Fitting a nanobody to the helical face of a response regulator receiver domain

A surface that mixes aliphatic side chains with carboxylates poses a double problem: a binder must cover the nonpolar atoms without stranding charged groups away from water. The target here, a bacterial response regulator receiver domain, presented such a surface.

Target sequence: MRKKEDKKRILIVDDDPAILDALRIVLEMEGYEVITLSSTDKIYKEVRSRKPSLILLDIWLPGGIDGTEVTRFIKAQEDLSHISVILISAVSNIRKMFKNSHADDFLAKPFDIDDVIEKANKYL

Starting nanobody sequence: QVQLVESGGGLVQAGGSLRLSCAASGFGFGPTFVAWYRQAPGKEREWVAAIYAQALDIKYADSVKGRFTISRDNAKNTVYLQMNSLKPEDTAVYYCYVFDDGSYWGQGTQVTVSA

The predicted pose of the binder on its target:
Amino acid sequence: MRKKEDKKRILIVDDDPAILDALRIVLEMEGYEVITLSSTDKIYKEVRSRKPSLILLDIWLPGGIDGTEVTRFIKAQEDLSHISVILISAVSNIRKMFKNSHADDFLAKPFDIDDVIEKANKYL
Amino acid sequence: QVQLVESGGGLVQAGGSLRLSCAASGFGFGPTFVAWYRQAPGKEREWVAAIYAQALDIKYADSVKGRFTISRDNAKNTVYLQMNSLKPEDTAVYYCYVFDDGSYWGQGTQVTVSA
């Protein structure tokens, strides 16, 4: 019975509902609690109220929000800087954007669901 | 190119059974995540059942637990949804969904459950 009494919580931010469902279902099977957001307008509210231990964050968010800027803001807050952030992107320069973002890791699209599980296990 | 073809839908009386198939082609040894969704008229598409990691992990929506069984045959690259004890509220178009290196949807198969 893995982590039943003290489940680690993952926040996933992506604008594709089917991807959010797939990631949620699989990570829940792995014993994690999962929160999904399809938009950016509540991301900081959810982070502070739900206190995830890991955020999976698309770099290109709805409304032109840059996921690297979200990451830098989170890492600059003393009460949030402990949260692991993994950036997700299809852009060819993701490695450069990752270096400048203070994120803990990245996933290039297209990715395998097994890669997501591996990253979650590594950081939680 | 990935293609998903659902089959096995039809008209059945309440309490009856149907077996849906989703045959997949155009990718290597079986996708790691396969799900069934359904969409009733005028409603949003909803998740029904999922199978991951060659049947190591299976999950069902609460509304179908104990009645539906998802399974896969990797040799045929096919996923099944066995639907037992069908109810009129199970009436919907059923879609196969695969996540591999991206999202792939089938075109759906109609299931109609008469009272």
């Amino acid at each position: 019975m893995r982590k039943k009494e003290d489940k680690k919580r993952i926040l996933i931010v992506d604008d594709d509902p089917a991807i959010l469902d797939a990631l949620r279902i699989v990570l829940e099977m792995e014993g994690y609690e999962v929160i999904t957001l399809s938009s950016t307008d509540k991301i900081y509210k959810e982070v502070r109220s739900r206190k995830p231990s890991l955020i999976l964050l698309d770099i290109w968010l709805p409304g032109g929000i840059d996921g690297t800027e979200v990451t830098r803001f989170i890492k600059a807050q003393e009460d949030l800087s402990h949260i692991s952030v993994i950036l997700i992107s299809a852009v060819s320069n993701i490695r450069k954007m990752f270096k400048n973002s203070h994120a803990d890791d990245f996933l290039a699209k297209p990715f395998d669901i097994d890669d997501v599980i591996e990253k979650a296990n590594k950081y939680l | 190119q990935v293609q998903l073809v659902e089959s096995g839908g039809g008209l059945v009386q309440a309490g009856g059974s149907l077996r849906l198939s989703c045959a997949a082609s155009g990718f290597g040894f079986g996708p790691t995540f396969v799900a069934w969704y359904r969409q009733a008229p005028g409603k949003e598409r909803e998740w029904v059942a999922a199978i991951y990691a060659q049947a190591l992990d299976i999950k069902y929506a609460d509304s179908v637990k104990g009645r539906f069984t998802i399974s896969r045959d990797n040799a045929k690259n096919t996923v099944y949804l066995q639907m037992n004890s069908l109810k009129p509220e199970d009436t919907a178009v059923y879609y196969c969904y695969v996540f591999d290196d991206g999202s792939y949807w089938g075109q759906g198969t109609q299931v109609t459950v008469s009272a």

All structures and effects described here came from computational prediction, and none was confirmed by experiment. Residues are numbered sequentially along each chain, without an antibody numbering scheme.

The site comprised target Ala18, Ile19, Ala22, Ile25, Val26 and Met29 on one helix, together with Phe111, Ile113 and Ile117 and the acidic Asp16, Asp21, Glu28 and Asp114. Each trial made replacements in the template, meaning the best nanobody so far, and was judged against it.

Trial 1 made Tyr52Asn + Tyr97Ser + Phe99Thr + Ser103Tyr. In CDR2, Tyr52 had lain against target Val26, Ile113 and Ile117 and hydrogen-bonded to Asp114. In CDR3, Tyr97 had covered target Ala18, Phe99 had met Phe111 and Ile113, and Ser103 had grazed Asp16 and Ile19. Predicted binding was far weaker, and no reliable binding mode emerged. Losing three aromatic rings probably removed too much packing, though no single replacement could be blamed.

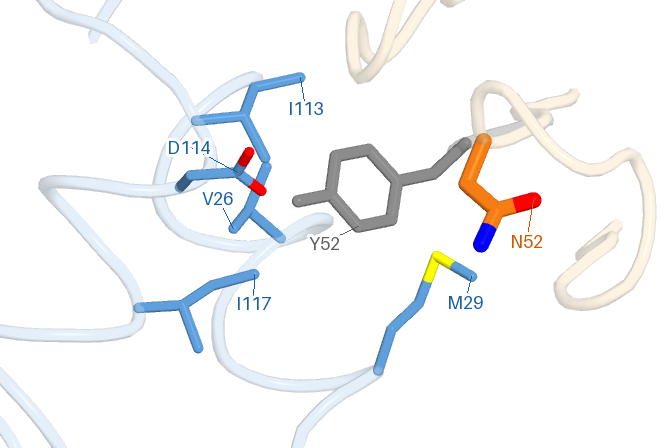
Binder Tyr52Asn, with the old side chain in gray, the new in orange, and target Val26, Met29, Ile113, Asp114 and Ile117 in blue. Only one of the repeated predictions is pictured each time, with dashes for its possible hydrogen bonds; the discussion ignores those that don't recur across predictions.

Trial 2 tested Ala50Ser, at a CDR2 methyl group in marginal contact with target Ile25. Predicted affinity fell. The variant could not be placed with confidence, but a hydroxyl beside isoleucine may have given up water without finding a polar partner.

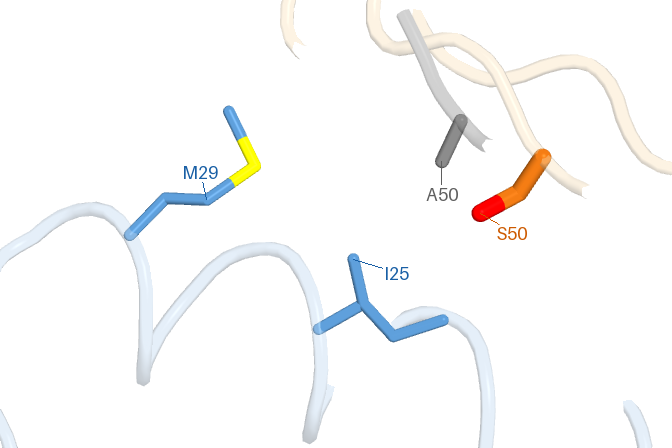
Binder Ala50Ser beside target Ile25 and Met29.

In trial 3, Phe99Pro changed the ring resting on target Phe111 and Ile113. This was predicted to be strongly deleterious, and the binding geometry became uncertain. Proline presumably lacked the reach of phenylalanine, and it may also have distorted the CDR3 backbone.

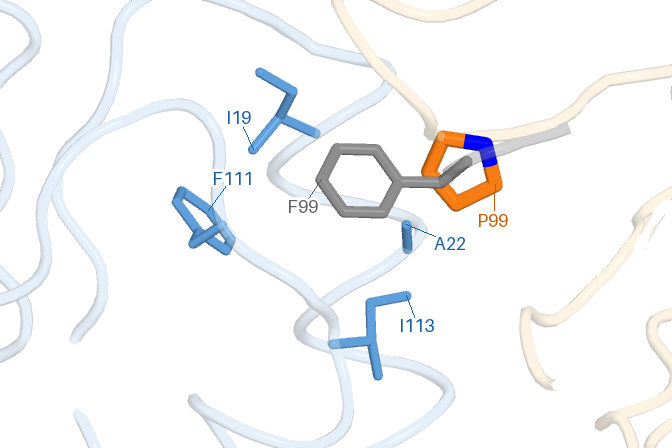
Binder Phe99Pro, superimposed on the template's pose, with target Ile19, Ala22, Phe111 and Ile113.

Trial 4, Phe33Tyr, added a hydroxyl to the CDR1 ring that contacted target Ala22, Ile25, Val26 and Ile113. Predicted affinity rose, and the variant became the template. Tyr33 packed against target Ala22, Ile25 and Ile113 with no new hydrogen bond, so its contacts did not explain the gain.

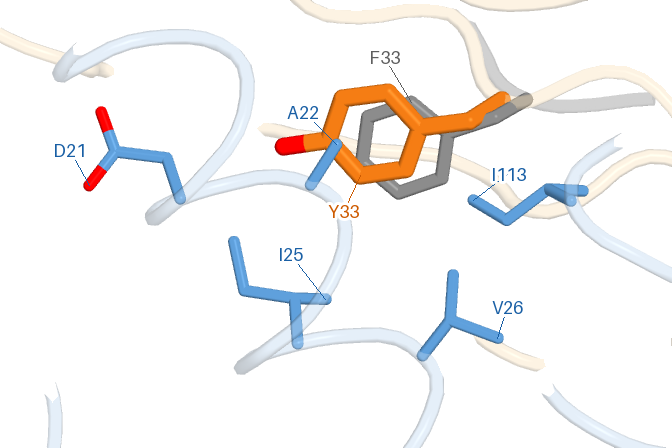
Binder Phe33Tyr among target Asp21, Ala22, Ile25, Val26 and Ile113.

Trial 5 combined Ile58Val + Tyr97His + Phe99Leu + Ser103Glu. Ile58 in CDR2 had brushed target Met29, Tyr97 had covered Ala18, Phe99 had reached Ile19, Phe111 and Ile113, and Ser103 had lain near Asp16 and Ile19. Predicted affinity was much lower, with no dependable model of the complex. Smaller side chains at 97 and 99 may have loosened the packing, and Glu103 may have been repelled by target Asp16.

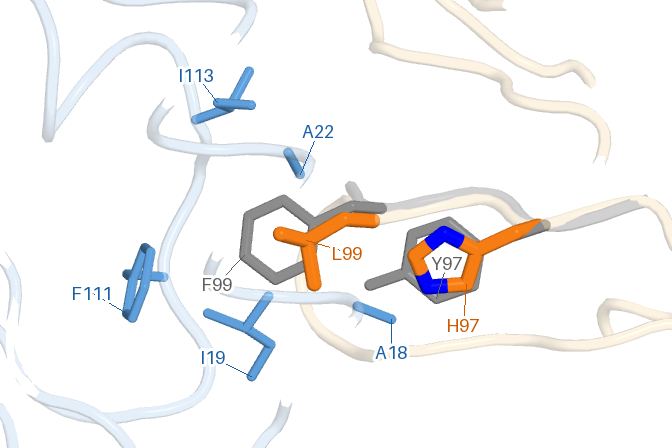
Binder Phe99Leu and Tyr97His, superimposed on the template's pose, with target Ala18, Ile19, Phe111 and Ile113.

Tyr33Ile + Ser103Thr, in trial 6, altered the ring on target Ala22, Ile25 and Ile113 and the serine skirting Asp16 and Ile19. The pair was predicted to be very harmful and left the nanobody's placement unresolved. A branched aliphatic side chain plausibly spanned the patch less well than a ring, although the threonine may have contributed.

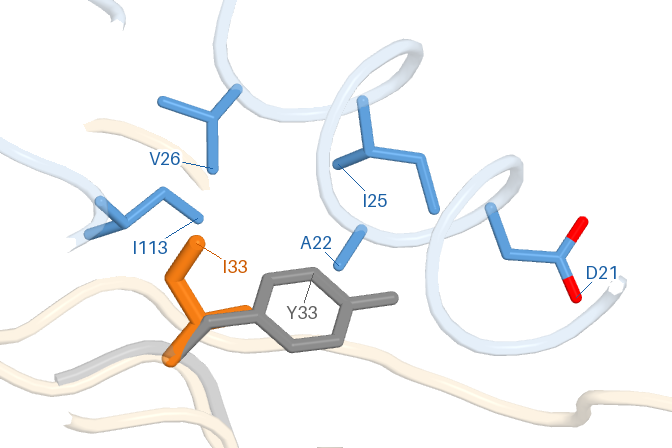
Binder Tyr33Ile, overlaid on the template's pose, with target Ala22, Ile25, Val26 and Ile113.

Trial 7 made Tyr33Phe + Tyr97Leu, where the first tyrosine had touched target Ala22, Ile25 and Ile113 and the second Ala18. Predicted affinity fell steeply, and no trustworthy complex resulted. Because Phe33 merely restored the starting residue, the variant differed from the starting nanobody only by Leu97. That implicated the leucine and suggested that the small target Ala18 was better covered by a broad, flat ring.

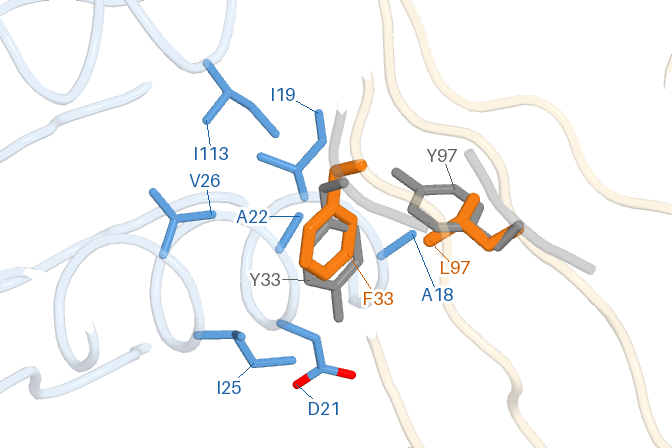
Binder Tyr33Phe and Tyr97Leu with target Ala18, Ala22, Ile25, Val26 and Ile113.

Trial 8 introduced Phe99Tyr at the ring lying against target Ile19, Phe111 and Ile113. The replacement was predicted to be beneficial and was carried forward. Tyr99 kept those contacts and hydrogen-bonded to the backbone of target Phe111, which probably added a polar anchor at no cost in packing. Elsewhere, binder Lys59 contacted target Met29 and was no longer close to the like charge of Arg24, while binder Asp101 came near target Asp112.

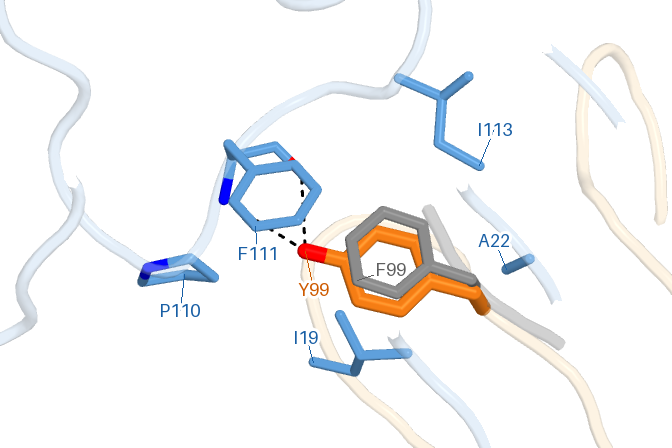
Binder Phe99Tyr with target Ile19, Ala22, Pro110, Phe111 and Ile113.

Trial 9 brought together Tyr52Phe + Ile58Ala + Tyr97Lys + Asp101Ser. Tyr52 had contacted target Val26, Met29 and Ile113 and hydrogen-bonded to Asp114, Ile58 had grazed Met29, Tyr97 had covered Ala18, and Asp101 had sat near Asp112. Predicted binding was much weaker, and the new contacts could not be assigned. Phenylalanine cannot make the hydrogen bond to target Asp114, and lysine offers Ala18 no flat face, so either loss could have outweighed any relief of charge repulsion.

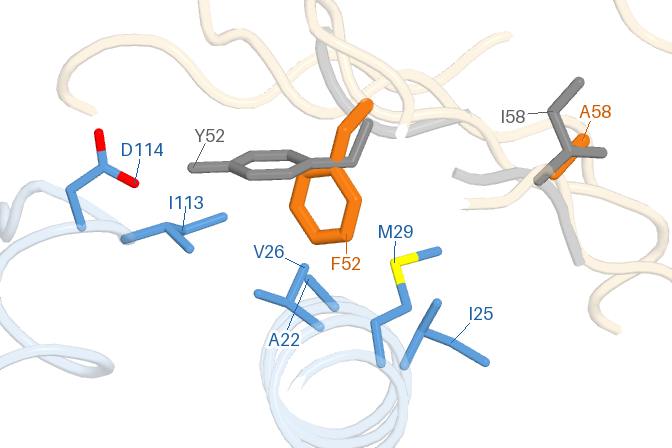
Binder Tyr52Phe and Ile58Ala, overlaid on the template's pose, with target Val26, Met29, Ile113 and Asp114.

In trial 10, Asp57Asn + Asp101Ala removed two carboxylates, one in CDR2 against target Met29 and one in CDR3 near target Asp112. Predicted affinity was higher, and both replacements entered the template. Asn57 still lay on target Met29, while Ala101 only skimmed Pro110, Phe111 and Asp112. Less repulsion from an acidic surface was the likely reason, although the two contributions were not separated.

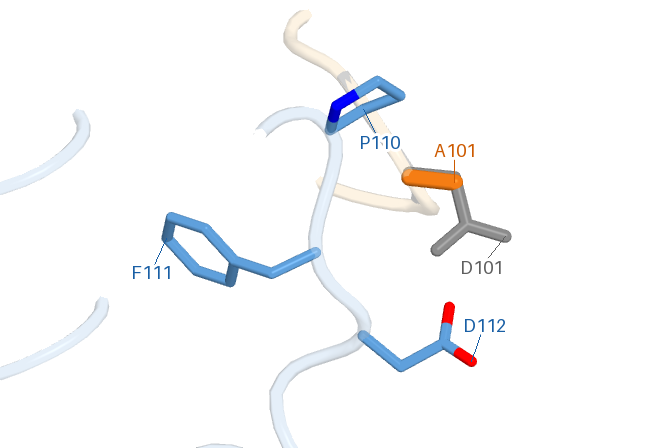
Binder Asp101Ala beside target Pro110, Phe111 and Asp112.

Trial 11 applied Tyr33Leu + Tyr52Arg + Ile58Leu + Ser103Asn. Tyr33 had covered target Ala22, Ile25, Val26 and Ile113, and Tyr52 had covered Val26, Met29, Ile113 and Ile117 while hydrogen-bonding to Asp114. Ile58 had lightly touched target Met29, and Ser103 had done the same to Asp16 and Ile19. The set was predicted to be deleterious. Arg52 formed a salt bridge with target Asp114 and Asn103 a hydrogen bond with Asp16, while Leu58 stayed marginal. However, Leu33 lost target Ile113, Arg52 packed only against Met29, and binder Lys59 and Trp105 left target Ile25 and Ala18, respectively. The polar gains, even with some new packing on target Glu28 and Pro110, apparently did not repay these losses.

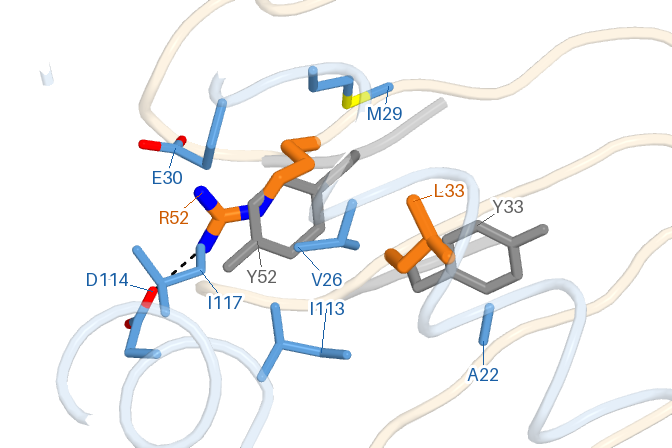
Binder Tyr52Arg and Tyr33Leu with target Ala22, Val26, Met29, Ile113, Asp114 and Ile117.

Trial 12 examined Thr32Asn, at a CDR1 position with no persistent target contact. It was predicted to be neutral, and the template stayed unchanged. Asn32 likewise found no steady partner, which probably explained the indifference, although binder Lys59 lost its contact with target Met29.

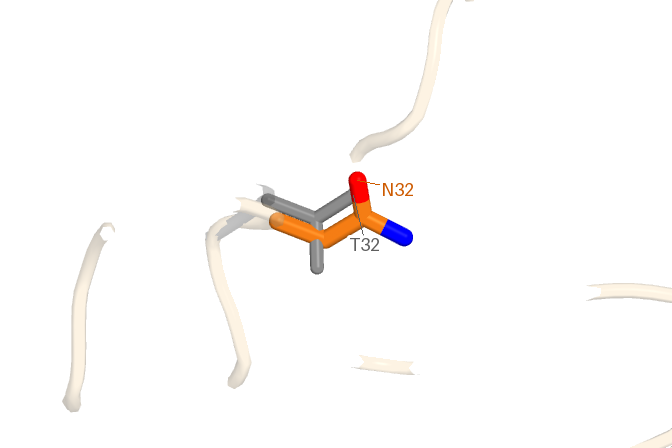
Binder Thr32Asn, with no target residue close enough to be drawn.

Trial 13 made Tyr33Ala + Tyr52Ser + Tyr99Leu + Ala101Gly. The three tyrosines had surrounded target Ile113, covered the helix from Ile19 to Met29, and supplied hydrogen bonds to Asp114 and the Phe111 backbone. Ala101 had skimmed target Pro110, Phe111 and Asp112. Predicted affinity fell sharply, leaving no credible binding mode. The smaller side chains most likely removed much of the nonpolar core, and glycine may have loosened CDR3.

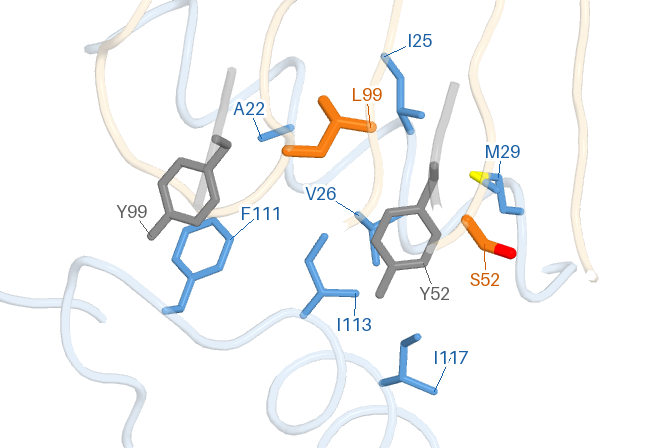
Binder Tyr99Leu and Tyr52Ser with target Val26, Met29, Phe111, Ile113 and Ile117.

Trial 14 paired Tyr33Ser + Tyr99Glu. Tyr33 had rested on target Ala22, Ile25, Val26 and Ile113, and Tyr99 on Ile19, Phe111 and Ile113, with its hydrogen bond to the backbone. The combination was predicted to be highly deleterious, and its orientation on the target was uncertain. Serine was probably too small and polar for the patch, while glutamate would have brought a charge among nonpolar groups.

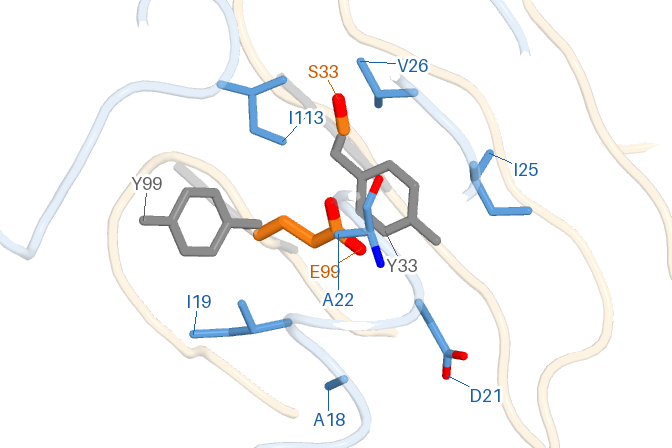
Binder Tyr99Glu and Tyr33Ser, superimposed on the template's pose, with target Ile19, Ala22, Ile25, Val26 and Ile113.

In trial 15, Asp100Ser replaced a CDR3 carboxylate that made no lasting contact with the target. Predicted affinity was essentially unchanged, and the replacement was not kept. Ser100 did not engage the target either, suggesting that removing negative charge was not enough in itself and that its location mattered.

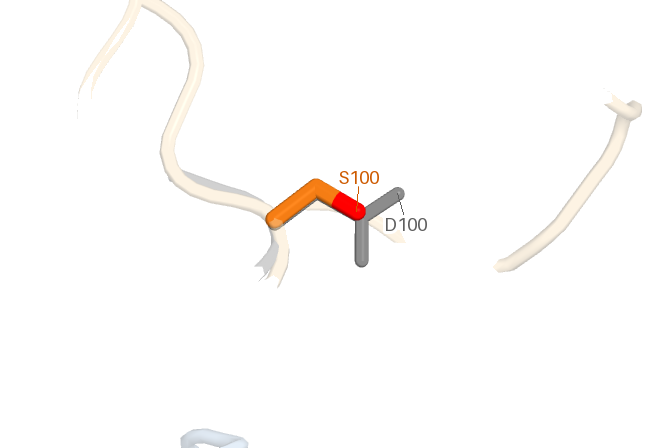
Binder Asp100Ser, with no target residue near enough to appear.

Trial 16 combined Thr32Asn + Tyr33Phe + Ile58Thr + Ser103Gln. Thr32 had lacked a steady partner, Tyr33 had covered target Ala22, Ile25, Val26 and Ile113, Ile58 had brushed Met29, and Ser103 had grazed Asp16 and Ile19. Predicted binding was stronger, and all four replacements were adopted. Gln103 hydrogen-bonded to target Asp16 and packed against Ile19, while contacts at the other three positions were unchanged. Binder Ala50 and Lys59 also gained packing on target Ile25 and Glu28, respectively. The longer reach of glutamine offered a plausible explanation, but no variant isolated it.

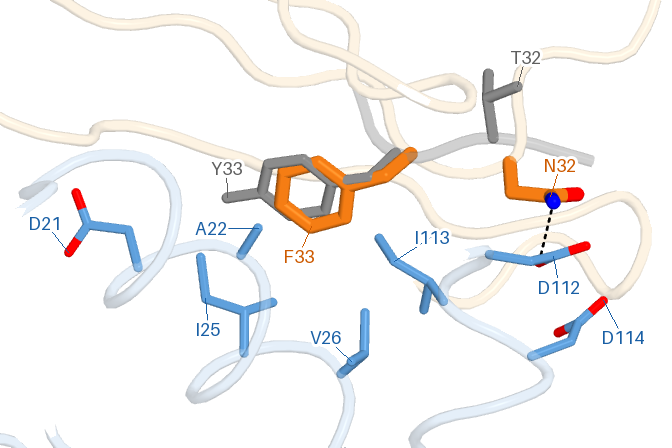
Binder Tyr33Phe and Thr32Asn with target Ala22, Ile25, Val26 and Ile113.

The nanobody from trial 16 was the best overall. It differed from the start by Thr32Asn + Asp57Asn + Ile58Thr + Phe99Tyr + Asp101Ala + Ser103Gln, its predicted affinity was far higher, and its interface was modelled with confidence.

Final nanobody sequence: QVQLVESGGGLVQAGGSLRLSCAASGFGFGPNFVAWYRQAPGKEREWVAAIYAQALNTKYADSVKGRFTISRDNAKNTVYLQMNSLKPEDTAVYYCYVYDAGQYWGQGTQVTVSA

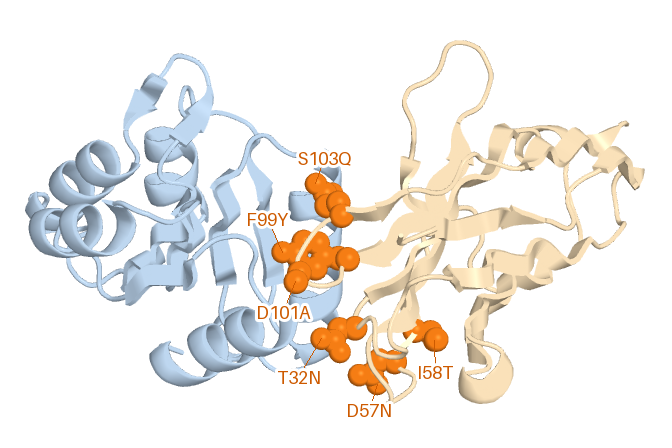
The whole final complex, with the target in pale blue, the binder in pale orange, and side chains that differ from the start as orange spheres.

Taken together, the predictions favored aromatic side chains at binder positions 33, 52, 97 and 99. Either phenylalanine or tyrosine served at 33, over target Ala22, Ile25, Val26 and Ile113. Tyrosine suited 97, over target Ala18, and also 52 and 99, where it combined packing around target Ile113 with hydrogen bonds to Asp114 and the Phe111 backbone, respectively. Around this core, the favored binder kept Trp47 and Ala50 against target Ile25, Tyr37 hydrogen-bonded to target Asp21, and Lys59 in a salt bridge with target Glu28. Uncharged residues at 57 and 101 and glutamine at 103 were also favored, though only on the evidence of combined replacements.

The predictions argued against serine at 50, proline at 99, and combinations that traded core rings for small, aliphatic or charged side chains, even when a salt bridge resulted. They favored keeping the nonpolar patch covered and adding hydrogen bonds where these cost no packing.